# Shaping a minibinder for ribosomal protein uS11c

The target is small ribosomal subunit protein uS11c from Mesangiospermae.

Target sequence: MAKSISKRVLRRTGRIDSRKSARRIPKGVIHVQASFNNTIVTITDVQGRVISWSSAGTCGFRGTRRGTPFAAQTAAGNAIRAVADQGMQRAEVMIKGPGLGRDAALRAIRRSGILLSFVRDVTPMPHNGCRPPKKRRV

Starting binder: EKLMVRLSDDQMILLFRLVREYKGKGITVDIYIKEDDVYTLDIYPPSESLEDAKREFVRKVREIENQ

Predicted structure:
């Protein structure tokens, strides 16, 4: 069985050698942080290592436009493209924040074809246990 | 408590808005998705003081499902 020299050279210099250690990632976690003035989409593997991220800012939106639904859709699409190239098929979604891009990012993730298994809103919420001011301390 | 519903993508967005609203009232809902469009909602914590709010949440989920 003979192997050509060009295959060995390609393996030495190509991204193919890198991809042997960065294998296909069939499942991951998609994190959406939707603030009033930005949306950040970060995609990790199940161990929490970041595979891809994008934001409204890195997509070229500036100022108040970074908090828009369209900017969120664009950021989600960019992050998803990278993980689609690595074969991601299933994901859990963690959504945080009050911004207007929340629904748009979720819809873009849904339309991507990645099968969602779990969705959780992880936004910190005020509890009803706020201490009244002016209580005496004894 | 668990609730199972079948929802379109638009109905899922409405569900998630409702879940966030009721999180502000002290109710947590975890959403598990099976197959394409079957949603299992796990509603907690168990509490007598939250039973009216949970019942209202379930009623509103049924309203979303019927749209």
């Amino acid at each position: 069985m003979a192997k050509s020299i060009s295959k060995r050279v390609l393996r030495r210099t190509g991204r193919i050698d890198s991809r042997k250690s960065a294998r296909r990632i069939p499942k991951g976690v998609i994190h959406v942080q939707a603030s009033f003035n930005n949306t950040i989409v970060t995609i990790t593997d199940v161990q929490g290592r970041v595979i891809s991220w994008s934001s409204a800012g890195t997509c070229g939106f500036r100022g108040t436009r970074r908090g828009t639904p369209f900017a969120a859709q664009t950021a989600a699409g960019n992050a998803i493209r990278a993980v689609a190239d690595q074969g991601m098929q299933r994901a859990e979604v963690m959504i945080k924040g009050p911004g207007l891009g929340r629904d748009a990012a979720l819809r873009a993730i849904r339309r991507s074809g990645i099968l969602l298994s779990f969705v959780r809103d992880v936004t910190p919420m005020p509890h009803n246990g706020c201490r009244p001011p002016k209580k005496r301390r004894v | 408590e668990k609730l199972m519903v079948r929802l379109s993508d638009d109905q899922m967005i409405l569900l998630f808005r409702l879940v966030r609203e009721y999180k502000g009232k002290g109710i947590t809902v975890d959403i598990y998705i099976k197959e394409d469009d079957v949603y299992t909602l796990d509603i907690y914590p168990p509490s007598e003081s939250l039973e009216d709010a949970k019942r209202e949440f379930v009623r509103k989920v049924r309203e979303i499902e019927n749209q």

Every structure and binding outcome here is a computed prediction, with no measurement behind it.

## The binder's first helix

F16K appears highly detrimental to predicted binding. The binder's F16 lies against target I95, L106 and V119, as well as R102 and D121. With lysine there, the binder cannot be placed reliably, probably because a positive charge suits neither the hydrophobic patch nor the adjacent arginine. The starting design remains the baseline.

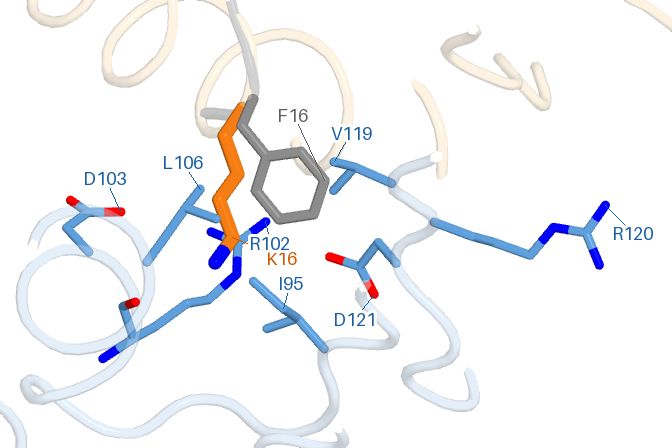
F16K laid onto the earlier pose near target I95, R102, L106 and V119, with the old side chain gray, the new one orange and target residues blue. Only one of the repeated predictions is pictured each time, with dashes for its possible hydrogen bonds; a bond that most other predictions lack is treated as absent in the text.

Following R20H, the complex shows greatly improved predicted binding. Binder R20 holds a positive charge close to target R102, whereas the smaller, mostly neutral histidine hydrogen-bonds to target R102 and D121 and rests against T123. Trading repulsion for hydrogen bonds likely explains the gain, and this variant becomes the baseline.

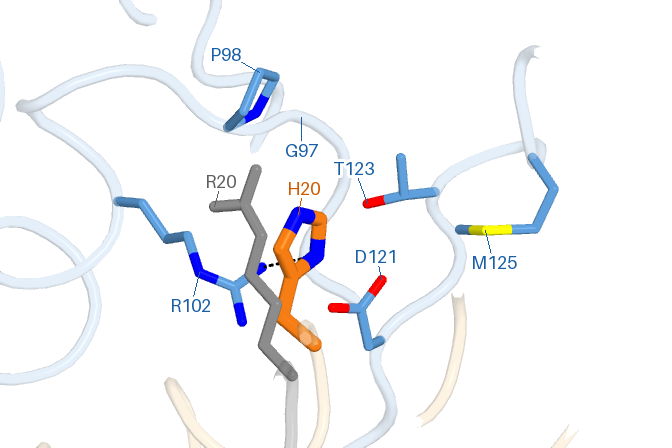
R20H beside target R102, D121 and T123.

## The pairing strand and the helix beside it

The R17L+I33L variant is predicted to bind far less tightly than the baseline and is dropped. Binder R17 forms a salt bridge with target D103, while I33, on the binder's second strand, touches target L116 and pairs backbones with S117. No dependable pose survives, and either the missing charge or leucine's different branching could be responsible.

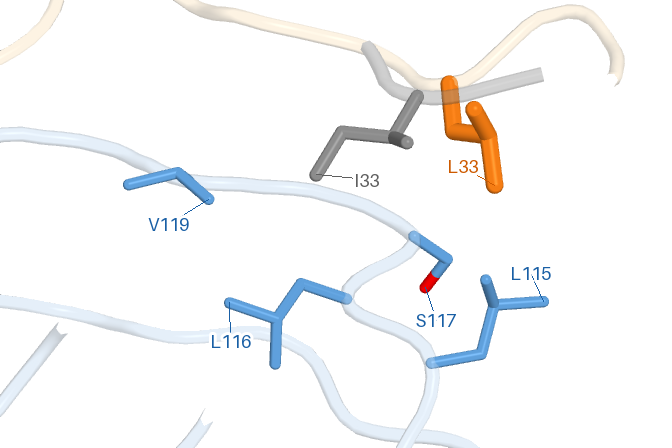
I33L beside target L116 and S117.

D30I+Y32H+D36E+Y39N appears strongly detrimental in the prediction and is discarded. Binder position 30 still touches target F118 but loses its salt bridge to R120, and H32 only grazes that phenylalanine. Binder positions 36 and 39 give up their polar bonds to target R110. These losses may well add up.

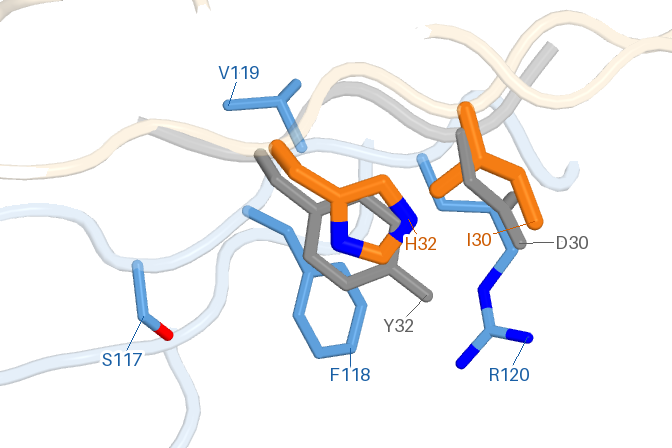
D30I+Y32H beside target F118 and R120.

Following V19F+H20D+E21D+I33A, modelled binding is severely impaired, and the baseline stands. The pose is too uncertain to read, but aspartate at binder position 20 would face the like charge of target D121, and alanine at 33 would offer target L116 less surface. Binder V19 and E21 have little or no contact to lose.

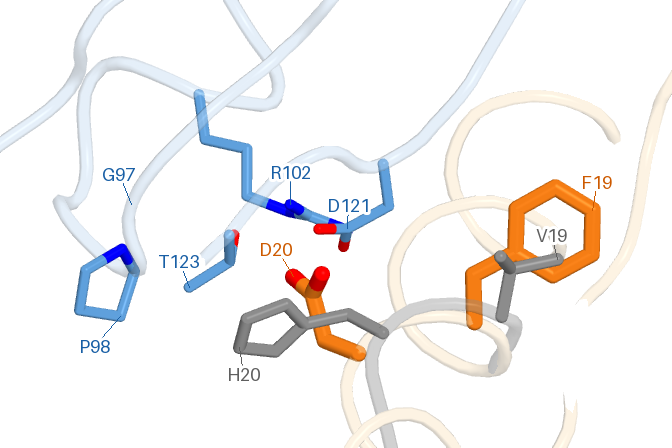
V19F+H20D laid onto the earlier pose near target R102 and D121.

The D10L+H20M+D30N+I33M variant is expected to bind much more weakly and is set aside. It removes the binder charges that pair with target R107 and R120, along with the histidine that hydrogen-bonds to target R102 and D121. Without a trustworthy pose, these losses cannot be separated from the change at binder position 33.

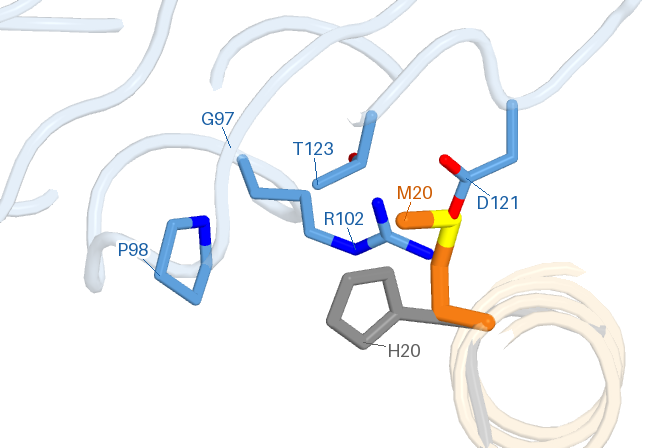
H20M laid onto the earlier pose near target R102, D121 and T123.

M12F+F16M+I31V+I33V appears beneficial to predicted binding, and all four mutations enter the baseline. Binder F12 stays against target R110 and touches V119 in place of L106. Binder M16 keeps target L106, V119 and a backbone hydrogen bond to R102, although it reaches less widely than phenylalanine. Both valines preserve the strand's backbone pairing. Redistributing hydrophobic bulk may improve the fit, but no single mutation can be credited.

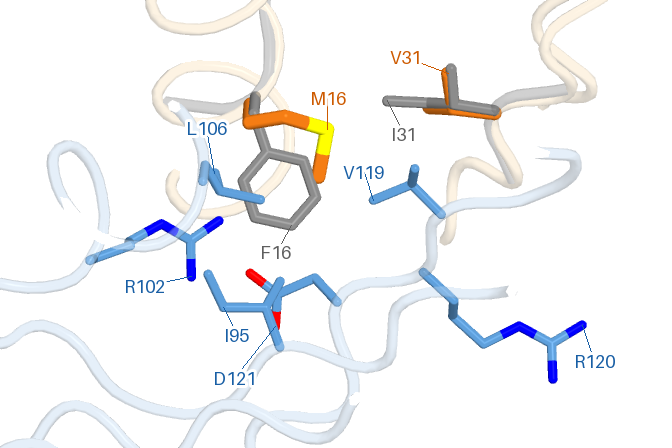
F16M+I31V beside target R102, L106 and V119.

## The hydrophobic centre and its polar rim

Following Y39F, the complex shows essentially unchanged predicted binding. Removing the binder tyrosine's hydroxyl ends its hydrogen bond to target R110, leaving only a glancing contact. That bond seems dispensable, although the baseline keeps Y39.

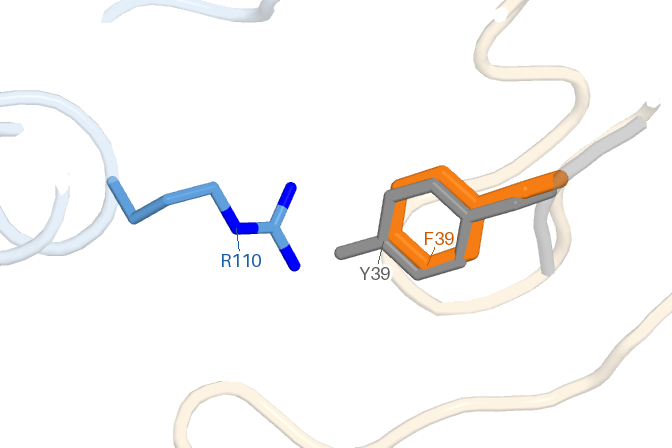
Y39F beside target R110.

The M16E+Y32I variant is predicted to bind less tightly and is not kept. Binder E16 gains a salt bridge to target R102 and I32 still meets target F118, but binder K23 loses its packing along target D121 to T123. Stripping water from a carboxylate beside target L106 and V119 may cost more than the bridge repays. The lost aromatic ring at 32 could also matter.

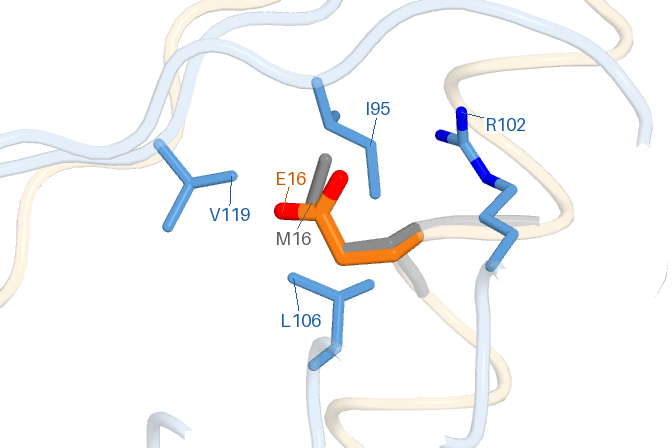
M16E beside target R102, L106 and V119.

D30A+D36H appears detrimental to computed binding, so both aspartates stay. Alanine at binder position 30 loses both target F118 and the salt bridge to R120. Binder H36 retains the backbone hydrogen bond to target R110 but not the salt bridge. Charge pairing probably helps at one or both sites.

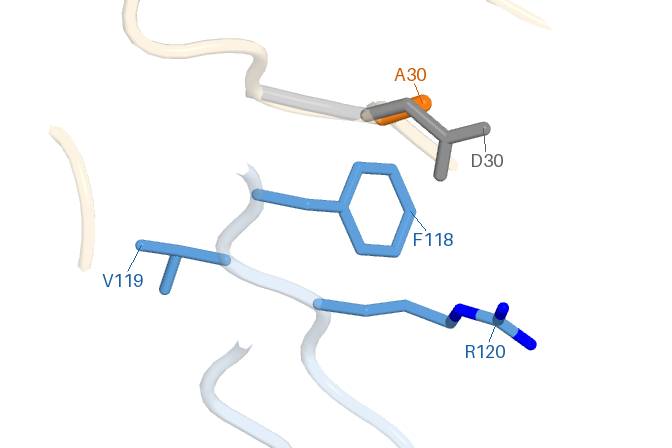
D30A beside target F118 and R120.

Following F12D+V29L+V31L+Y32Q, predicted binding is sharply impaired, and the baseline holds. No credible complex emerges. Aspartate would put a charge where binder F12 covers target V119, while the mutations at 31 and 32 alter side chains lying on target V119 and F118. Disrupted hydrophobic packing is a plausible cause.

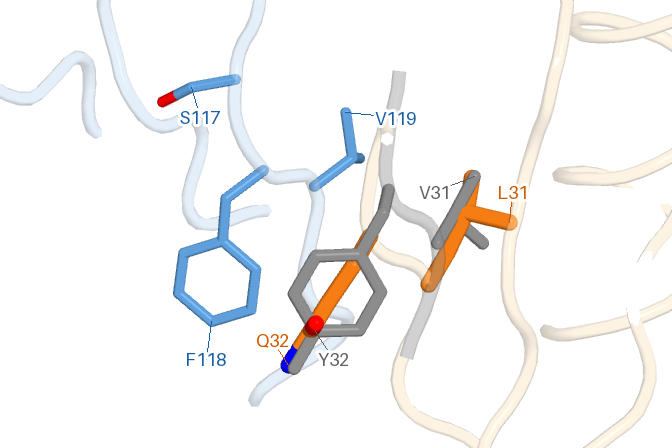
V31L+Y32Q beside target F118 and V119.

## The strands and outlying loops

The V31I+P46R variant is predicted to bind more tightly and becomes the baseline. The restored binder I31 packs and pairs backbones with target V119 just as valine does, and position 46 has no lasting target contact before or after. Binder D9 gains packing against target R110, but the contacts do not clearly explain the improvement or assign it to either mutation.

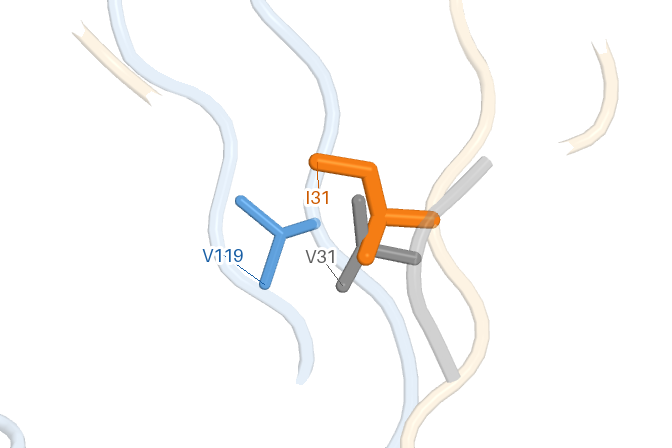
V31I beside target V119.

Y39F+S49E appears inconsequential for predicted binding and is not adopted. Binder position 39 again loses its hydrogen bond to target R110, and binder D9 stops packing against that arginine. Position 49 has no stable partner either way. The tyrosine hydroxyl once more looks optional.

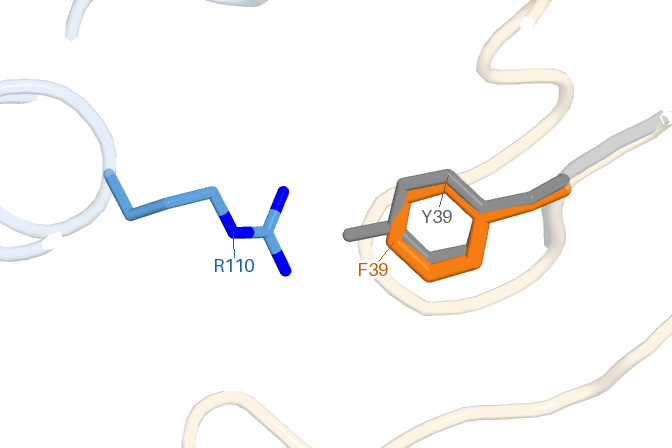
Y39F beside target R110.

Following S49E alone, modelled binding is about the same, and the baseline keeps serine. Neither side chain in this binder loop engages the target consistently, which probably leaves the added charge with little to do.

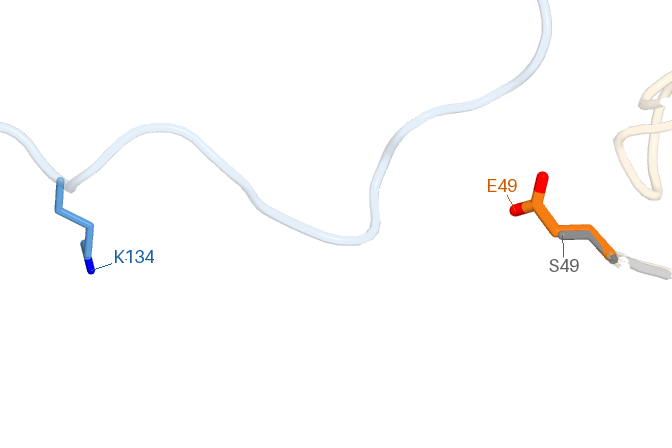
S49E shown with target K134.

Taken alone, L50Y is expected to leave binding about as tight as the baseline's, and it is not carried forward. Neither leucine nor tyrosine at this binder position settles against the target, so the new ring seems to add no useful surface.

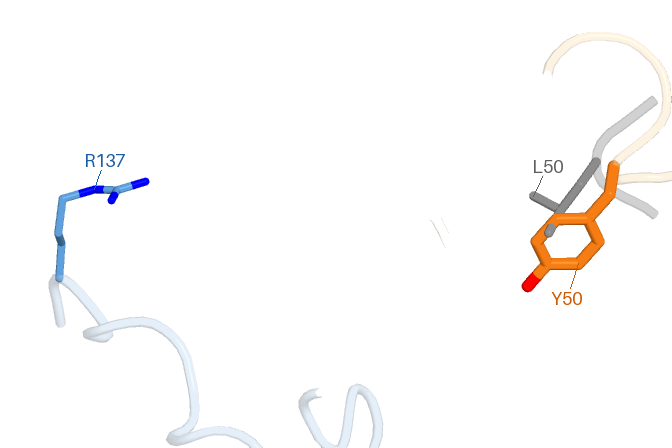
L50Y shown with target R137.

## Where helix and strand meet the target

F12S+D30E+Y32I+P45Y appears very damaging to predicted binding and is discarded. The binder's placement becomes uncertain. Serine is probably too small to replace binder F12 against target R110 and V119, although the changes at 30 and 32 could also disturb contacts with target F118 and R120. Binder P45 has no regular partner to lose.

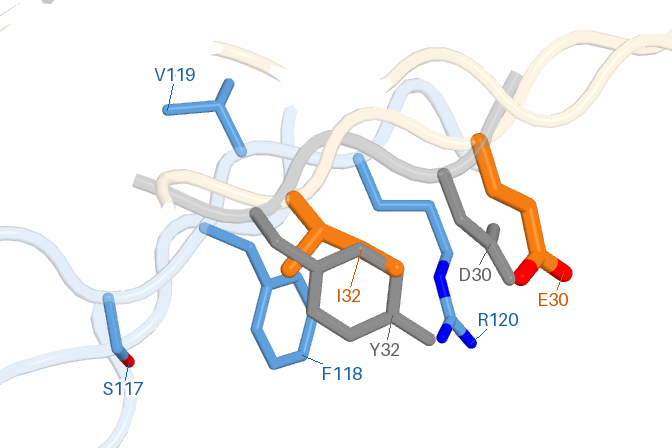
D30E+Y32I beside target F118 and R120.

Following I13E+I31F+V33Q+P45V, computed binding is greatly impaired, leaving the baseline in place. Binder I13 lies against target D103, L106 and R107, where glutamate would meet both a like charge and a hydrophobic side chain. The binder's strand also loses β-branched residues at 31 and 33, a shape that favors an extended backbone. With no reliable pose, both explanations remain tentative.

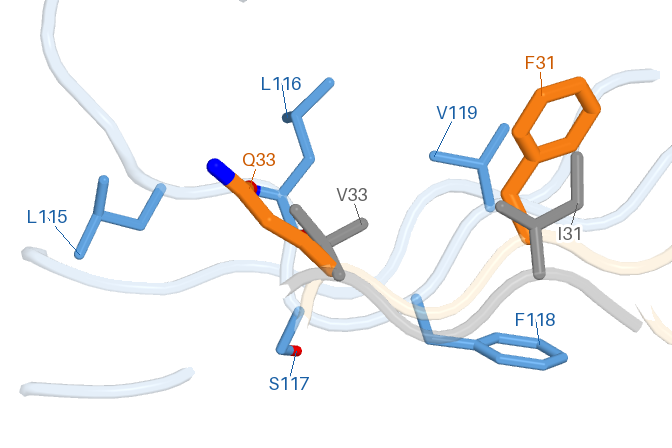
I31F+V33Q beside target L116, S117 and V119.

Taken alone, the D9Q variant is predicted to bind about as tightly as the baseline, which keeps D9. Glutamine only brushes target R110 and R111, and the salt bridges from binder D9 and D36 to R110 both disappear. These bridges seem to contribute little, perhaps because water competes for the charges.

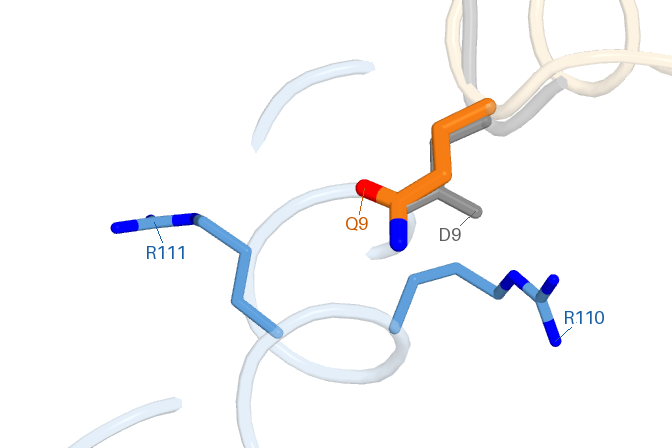
D9Q beside target R110 and R111.

M16D+G26N+V33F+D36Y appears highly detrimental to predicted binding and is dropped. Binder D16 forms a salt bridge with target R102, but sits near the like charge of D103 and loses V119. Binder F33 spreads across more of the target, and Y36 trades its salt bridge with target R110 for packing, while position 26 remains uninvolved. Meanwhile, binder F12 and D30 lose their packing on target V119 and F118, respectively. The added bulk may displace useful contacts, compounding a poorly placed charge.

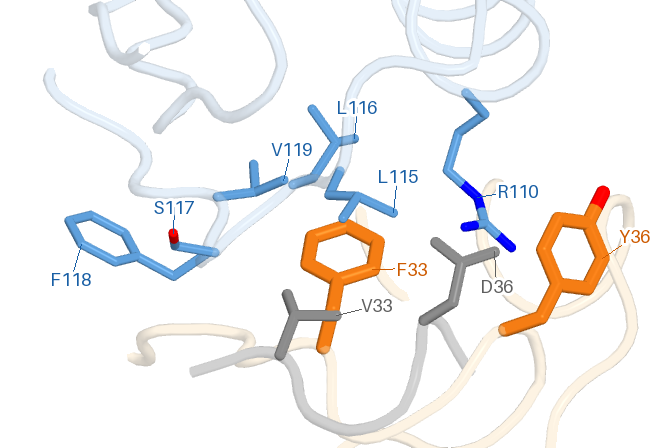
V33F+D36Y beside target R110, L116, F118 and V119.

## The whole interface

The best design carries M12F+F16M+R20H+I33V+P46R and is predicted to bind far better than the start.

Final binder: EKLMVRLSDDQFILLMRLVHEYKGKGITVDIYVKEDDVYTLDIYPRSESLEDAKREFVRKVREIENQ

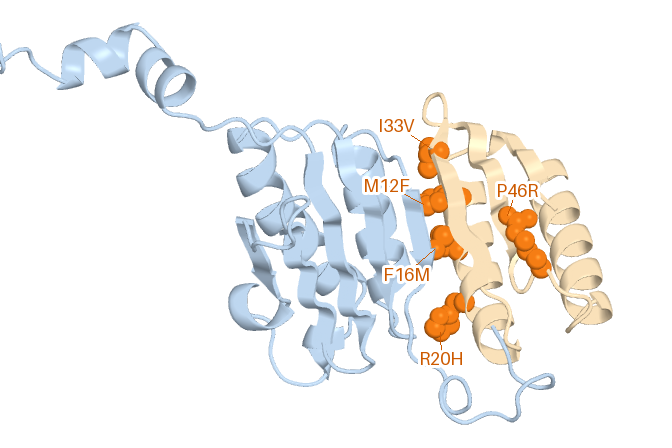
The final complex, with the target pale blue, the binder pale orange and side chains that differ from the start as orange spheres.

The predictions favor a binder helix with hydrophobic side chains at 12, 13 and 16, here phenylalanine, isoleucine and methionine, covering target L106 and V119. Histidine at binder position 20, beside target R102 and D121, is the only improvement traced to a single mutation. On the binder's strand, they favor β-branched residues at 31 and 33, pairing backbones with target V119 and S117, while Y32 lies on target F118 and D30 pairs with target R120. Binder D10 and R17 complement target R107 and D103, although their value, like that of the strand residues, is inferred only from combined mutations.

Binder positions 9, 39, 49 and 50 tolerate the substitutions tried. The predictions disfavor a charge at 16, even one that makes a salt bridge, and arginine at 20. With less certainty, they also argue against polar residues at 12 and 13, losing the aspartate at 30, and giving up β-branching at 31 and 33.